The nanobody covers a patch of β-strand on the bacterial sulfur carrier protein ThiS, together with the start of the target's C-terminal tail. All structures and binding outcomes described here are computer predictions, and none has been measured.

Target sequence: MKILCNGEAQETPSGTRVADYLSQLGLDASSVVVECDGKILTREEYASHVLQDGSVLELIRFVGGG

Starting nanobody, numbered sequentially like the target: QVQLVESGGGLVQPGGSLRLSCAASGFTSRHHAMGWFRQDPGKEREFVAALLPAVDRTAYADSVKGRFTISRDNAKNTLYLQMNNPKPEDTAVYYCARPKEPLFSGAIEEYGYWGQGTQVTVSS

Modelled complex:
């Protein structure tokens, strides 16, 4: 399954959820904003939103404390 | 190519107001945070404010909270800093900036794109 993440093509297994994808990238779900196909997802949606072939993700990390 | 151009600086009296603008080009600003920093001569550049447009998230330095407001006009791809009730301590060169990566932060080391700066002078 092919998706686009921050402008880069990625391959993921069919049925991958947003939460699974963030874990594969080593990202802390509590420290990131996810937009999928133009929609900002809530934290609750990370666990249930299933990525589709051609999904477009934008991931924005919160980097705190300096 | 990313370009940031500040304008709107000048002389302002204490208690007055001034609006700074930053015209941005070369990127989609909705997914990129943008910020304002400032620098006195001989001092390090310090954080003032940041905005992440996609979720309308803002952060402010404690020294400017309640007095300065960061905002953006999506149609013009322009970032603003509204400076209300400025103090002599706010005198500095103000810089518009964007992080190197898609992230939201007040840490100067995360920012890799900078404007040329605009001078703000608050009369004593």

In the starting design, Arg30 and His31 of CDR1 engage target Glu35. Leu52, Val55 and Arg57 of CDR2 lie against a hydrophobic surface formed by target Val33, Ile40, Ile60 and Phe62, while CDR3 makes backbone hydrogen bonds to target Arg61 and Val63. Each candidate is made from, and compared with, the best design so far, called the template. Mutated positions always belong to the nanobody.

The first candidate has aspartate in place of both His31 and Ser105, and predicted affinity falls sharply. His31 hydrogen-bonds to target Glu35 and touches Glu58, and Ser105 hydrogen-bonds to the backbone of target Val63. The candidate has no reliable binding mode, perhaps because Asp31 brings negative charge toward two glutamates.

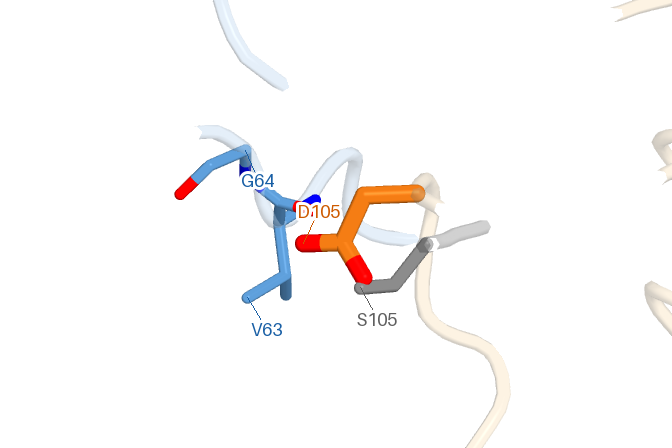
Aspartate in place of Ser105, overlaid on the template's pose near target Val63 and Gly64, with the old side chain gray, the new one orange and target residues blue. The close-ups each come from a single predicted structure, whose polar contacts are dashed; the text follows the consensus of the predictions, so the two can differ.

Arginine in place of His31, with glutamate in place of Leu103, is expected to reduce affinity. Arginine should complement the target's glutamates, but may fit less well than histidine, while Glu103 puts a charge where leucine rests on target Arg61 and Val63. The complex is too uncertain to separate these effects.

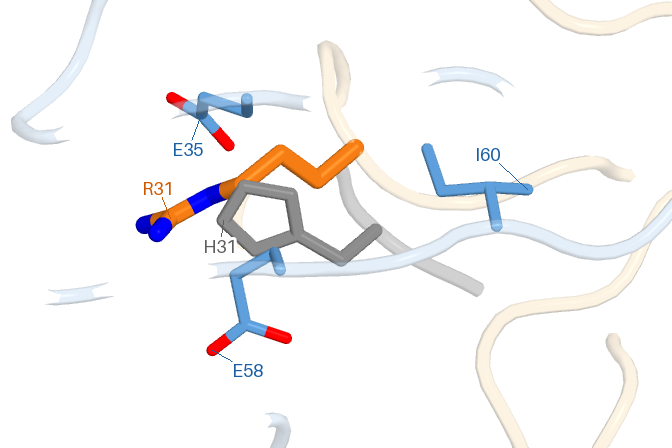
Arginine in place of His31, with target Glu35, Glu58 and Ile60.

With arginine in place of Leu103 and glycine in place of Ser105, the nanobody is much less likely to bind, by the model. No clear pose emerges. Arg103 could repel target Arg61, and glycine has no hydroxyl to offer the Val63 backbone.

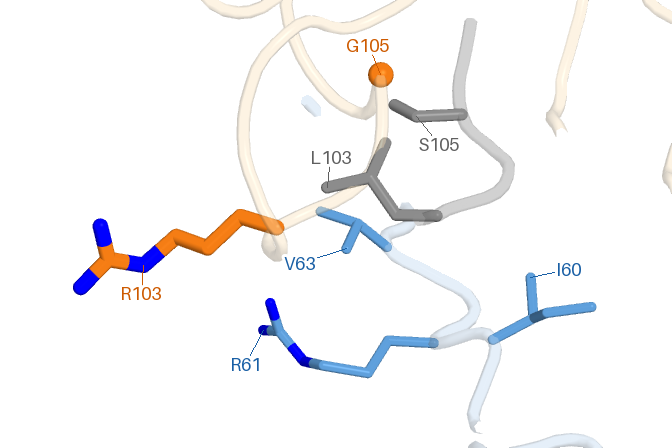
Arginine in place of Leu103 and glycine in place of Ser105, overlaid on the template's pose near target Ile60, Arg61 and Val63.

Histidine in place of Arg30 and aspartate in place of Pro102 bring a steep fall in predicted affinity, and the docking becomes uncertain. The shorter, mostly neutral histidine is unlikely to preserve the salt bridge to target Glu35. Losing proline may also loosen the backbone that hydrogen-bonds to target Arg61.

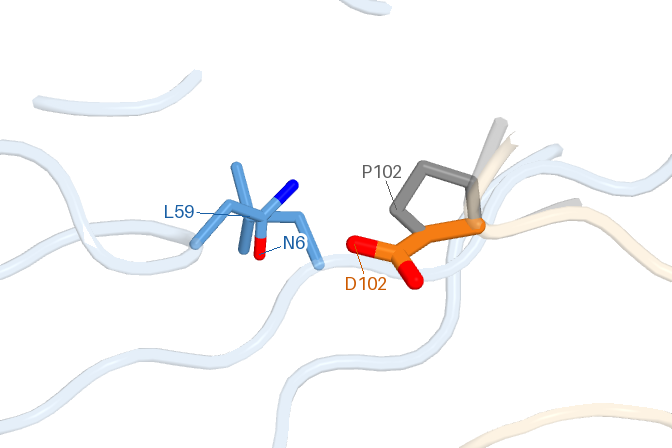
Aspartate in place of Pro102, with target Asn6 and Leu59.

Another candidate combines threonine in place of Arg30, methionine in place of Leu52 and valine in place of Glu110. It is expected to reduce affinity greatly. The mutations remove the charge paired with target Glu35 and alter side chains lying on target Ile60, Phe62 and Val63. Without a dependable structure, none can be singled out.

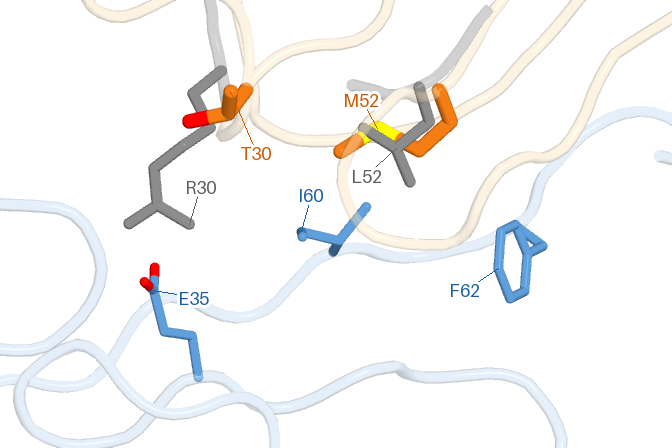
Methionine in place of Leu52 and threonine in place of Arg30, with target Glu35, Ile60 and Phe62.

Given tryptophan in place of His31 and arginine in place of Leu52, the design is far less likely to bind, by the model. Its position on the target is unresolved. The larger ring may crowd target Glu35, and Arg52 brings charge to the nonpolar surface of target Ile60 and Phe62.

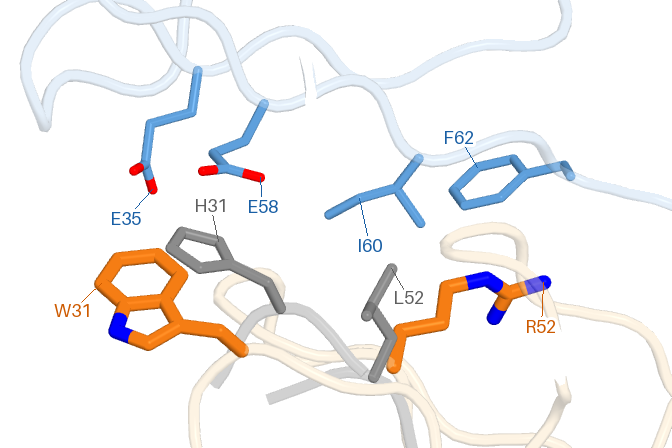
Tryptophan in place of His31 and arginine in place of Leu52, overlaid on the template's pose near target Glu35, Glu58, Ile60 and Phe62.

Leucine in place of Val55, with threonine in place of Leu103, lowers predicted affinity markedly. Val55 touches target Val33 and Ile40, and leucine keeps its hydrophobic character with a different branching. The earlier contacts do not readily explain why these moderate changes leave no credible pose.

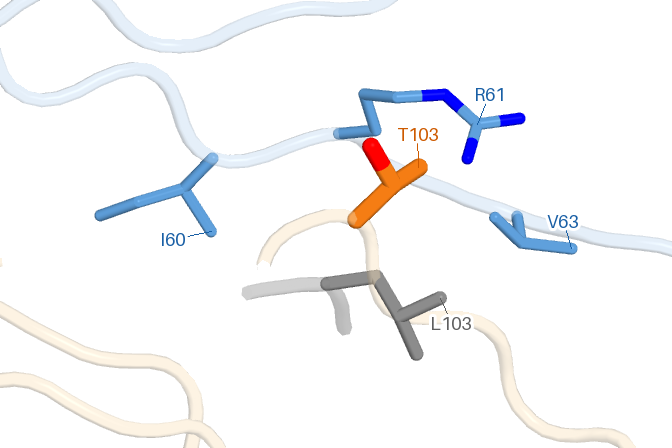
Threonine in place of Leu103, overlaid on the template's pose near target Ile60, Arg61 and Val63.

Tyrosine in place of Pro102 and isoleucine in place of Phe104 are expected to reduce affinity severely. Both original residues bond through their backbones to target Arg61, and Phe104 also bonds to Val63 and leans on Phe62. Reshaping both may disturb this strand-like pairing, and no trustworthy complex results.

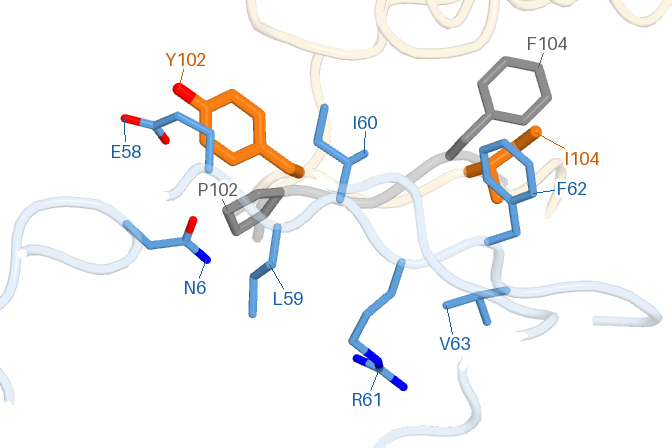
Tyrosine in place of Pro102 and isoleucine in place of Phe104, overlaid on the template's pose near target Asn6 and Ile60 to Val63.

With histidine in place of Arg57 and alanine in place of Gly112, predicted affinity rises. His57 lies against target Phe62 as arginine does, and its compact ring may suit that aromatic neighbor better. Position 112 has no lasting target contact before or after, though alanine could stiffen CDR3. The contacts do not show which matters, and both mutations enter the template.

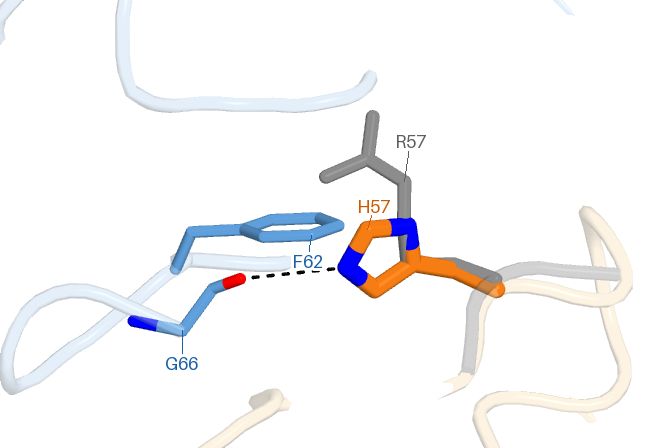
Histidine in place of Arg57, with target Phe62 and Gly66.

On this template, arginine in place of Leu103 and tryptophan in place of Phe104 make the nanobody much less likely to bind, by the model. The arrangement of the two chains is unclear. Positive charge again approaches target Arg61, and tryptophan may be too large for the space beside target Phe62.

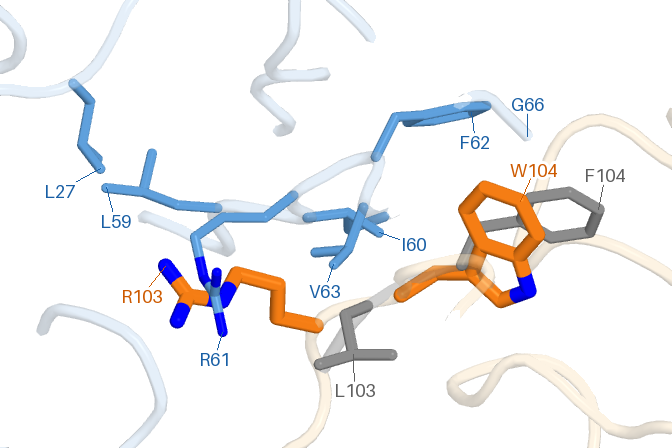
Tryptophan in place of Phe104 and arginine in place of Leu103, overlaid on the template's pose near target Ile60 to Val63.

Alanine in place of Pro102, with serine in place of Leu103, causes a large drop in predicted affinity. In the template, Pro102 touches target Asn6 and bonds to Arg61, while Leu103 covers target Arg61 and Val63. The candidate cannot be placed with confidence, possibly because two small residues leave the loop too flexible.

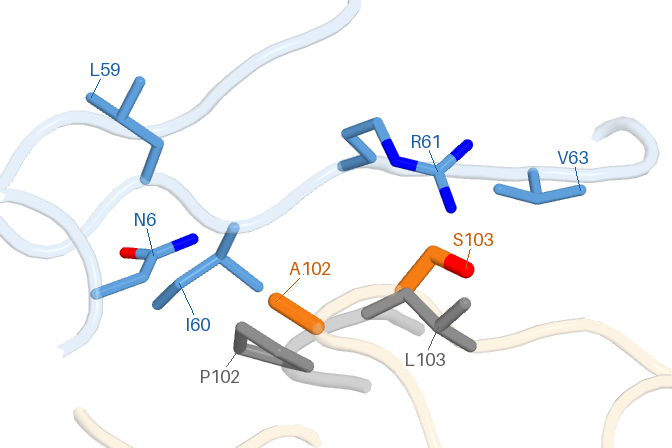
Alanine in place of Pro102 and serine in place of Leu103, overlaid on the template's pose near target Asn6, Arg61 and Val63.

Lysine in place of Leu52, tyrosine in place of Pro102 and arginine in place of Ser105 are together expected to reduce affinity greatly. No well-defined complex remains. Lysine is a poor chemical match for target Ile60 and Phe62, and the two bulky CDR3 residues may obstruct hydrogen bonding to target Arg61 and Val63.

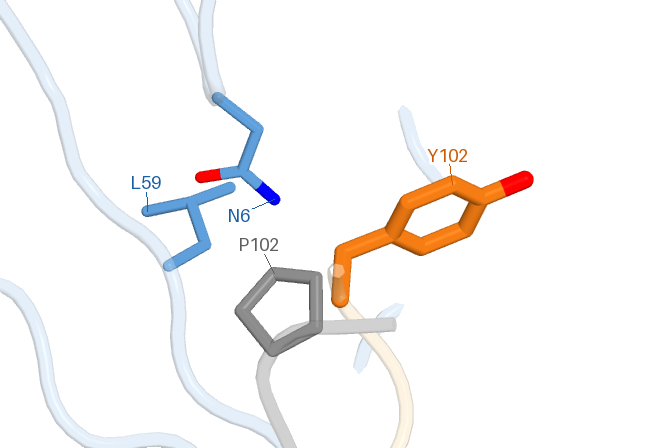
Tyrosine in place of Pro102, overlaid on the template's pose near target Asn6 and Leu59.

Arginine in place of Leu52, valine in place of Leu103 and tyrosine in place of Phe104 give a candidate far less likely to bind, by the model. It too lacks a settled pose. The CDR3 changes beside target Arg61 to Val63 are fairly conservative, which casts suspicion on the charge at 52, although it is never tested alone.

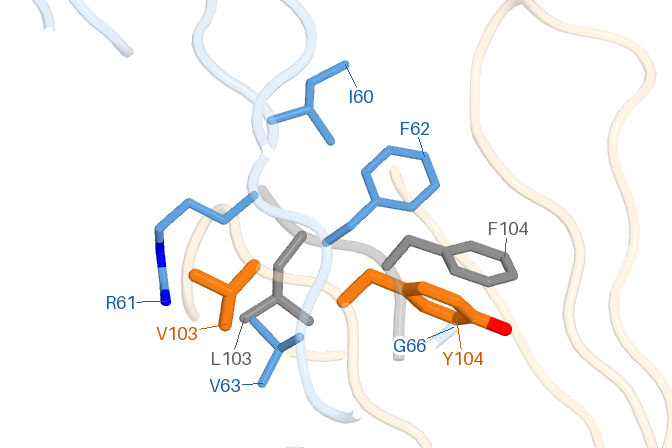
Tyrosine in place of Phe104 and valine in place of Leu103, overlaid on the template's pose near target Arg61, Phe62 and Val63.

Isoleucine in place of both Val55 and Ala107 is expected to enhance affinity. In the template, Val55 reaches only target Ile40, whereas Ile55 also meets Val33 and Phe62. Ala107 makes no consistent contact, but Ile107 settles on target Val63 and Gly64. Both plausibly bury more nonpolar surface, and both are carried forward.

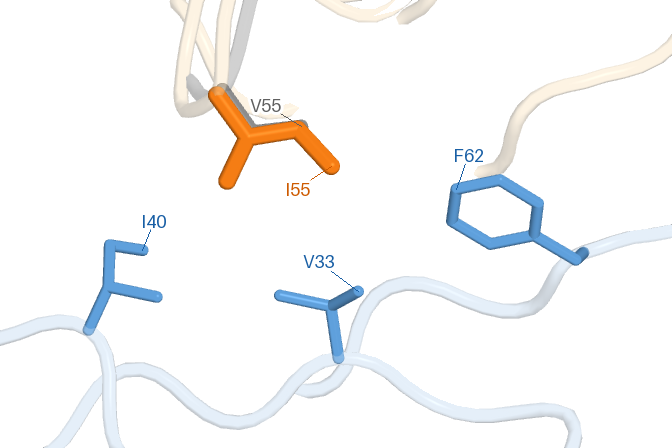
Isoleucine in place of Val55, with target Val33, Ile40 and Phe62.

With asparagine in place of Arg30 and valine in place of Pro102, predicted affinity falls. Val102 keeps the backbone bond to target Arg61 and touches Asn6 and Ile60, whereas Asn30 no longer engages the target. The lost salt bridge to Glu35 is the likelier cause, and the template is unchanged.

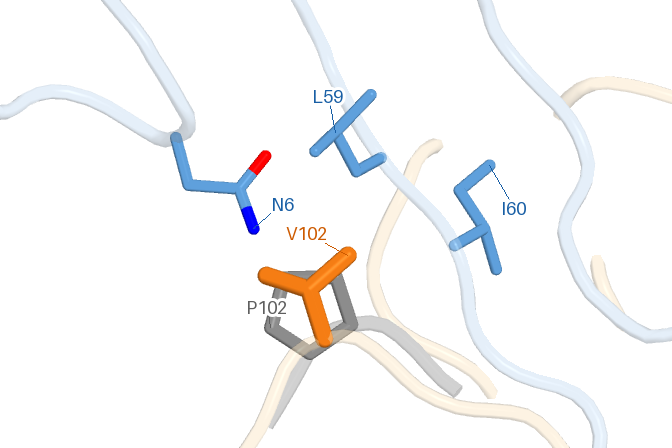
Valine in place of Pro102, with target Asn6, Leu59 and Ile60.

Threonine in place of Ala54, asparagine in place of Ile55 and proline in place of Leu103 are expected to reduce affinity drastically. Ala54 only grazes target Ile40 and Ile60, but Asn55 sets a polar amide where isoleucine meets three hydrophobic residues. Proline may also distort the segment paired with target Arg61. The resulting pose is unreliable.

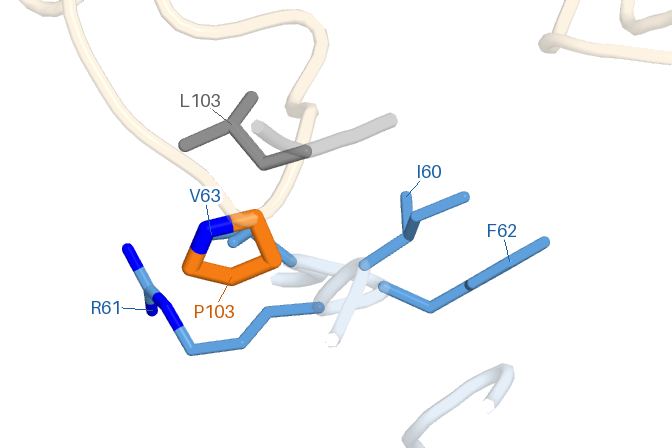
Proline in place of Leu103, overlaid on the template's pose near target Ile60 to Val63.

A candidate with alanine in place of Pro53, valine in place of Pro99 and serine in place of Leu103 is more likely to bind, by the model. Positions 53 and 99 have no persistent target contact in either form, and Ser103 keeps target Arg61 but gives up Val63. Elsewhere, Glu110 gains a salt bridge to target Arg61, His57 hydrogen-bonds to the backbone of target Gly66, and Phe104 also reaches Gly66. The loops may have resettled, though no single mutation can be credited. Since Ser103 is accommodated here, its earlier pairing with Ala102 probably reflects that partner or the different background. All three mutations are kept.

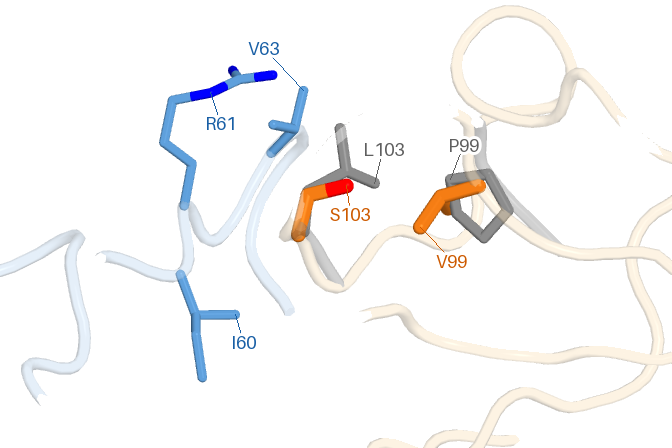
Serine in place of Leu103 and valine in place of Pro99, with target Ile60, Arg61 and Val63.

This candidate is the best overall, with a confidently modelled interface and a predicted affinity far above that of the starting design. It carries Ala53, Ile55, His57, Val99, Ser103, Ile107 and Ala112.

Final sequence: QVQLVESGGGLVQPGGSLRLSCAASGFTSRHHAMGWFRQDPGKEREFVAALLAAIDHTAYADSVKGRFTISRDNAKNTLYLQMNNPKPEDTAVYYCARVKEPSFSGIIEEYAYWGQGTQVTVSS

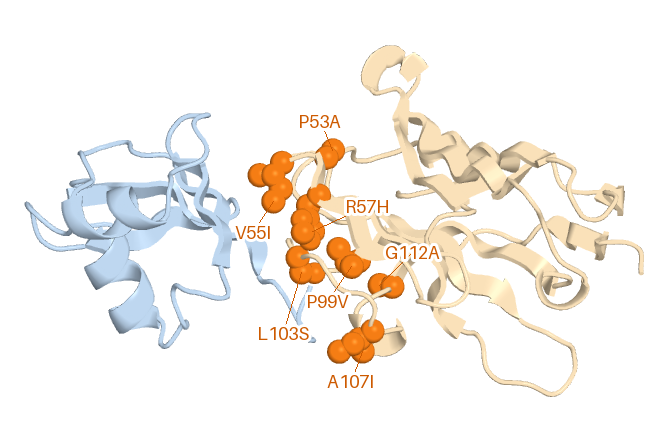
The final complex, with the target pale blue, the nanobody pale orange and side chains that differ from the start as orange spheres.

For this target, the predictions favor arginine at nanobody position 30 and histidine at 31 against target Glu35. They favor aliphatic side chains, Leu52 and Ile55, on the surface of target Val33, Ile40, Ile60 and Phe62, with His57 at its edge. In CDR3, the preferred arrangement has Pro102, Phe104 and Ser105 hydrogen-bonding along target Arg61 and Val63, hydrophobic Ile107 on Val63 and Gly64, and acidic Glu110 beside Arg61. Position 103 can be as small as serine in a suitable background. The predictions disfavor losing the charge at 30, adding charge at 52 or 103, making 55 polar, and replacing Pro102, Phe104 or Ser105, although each of these preferences is inferred from mutations made in combination.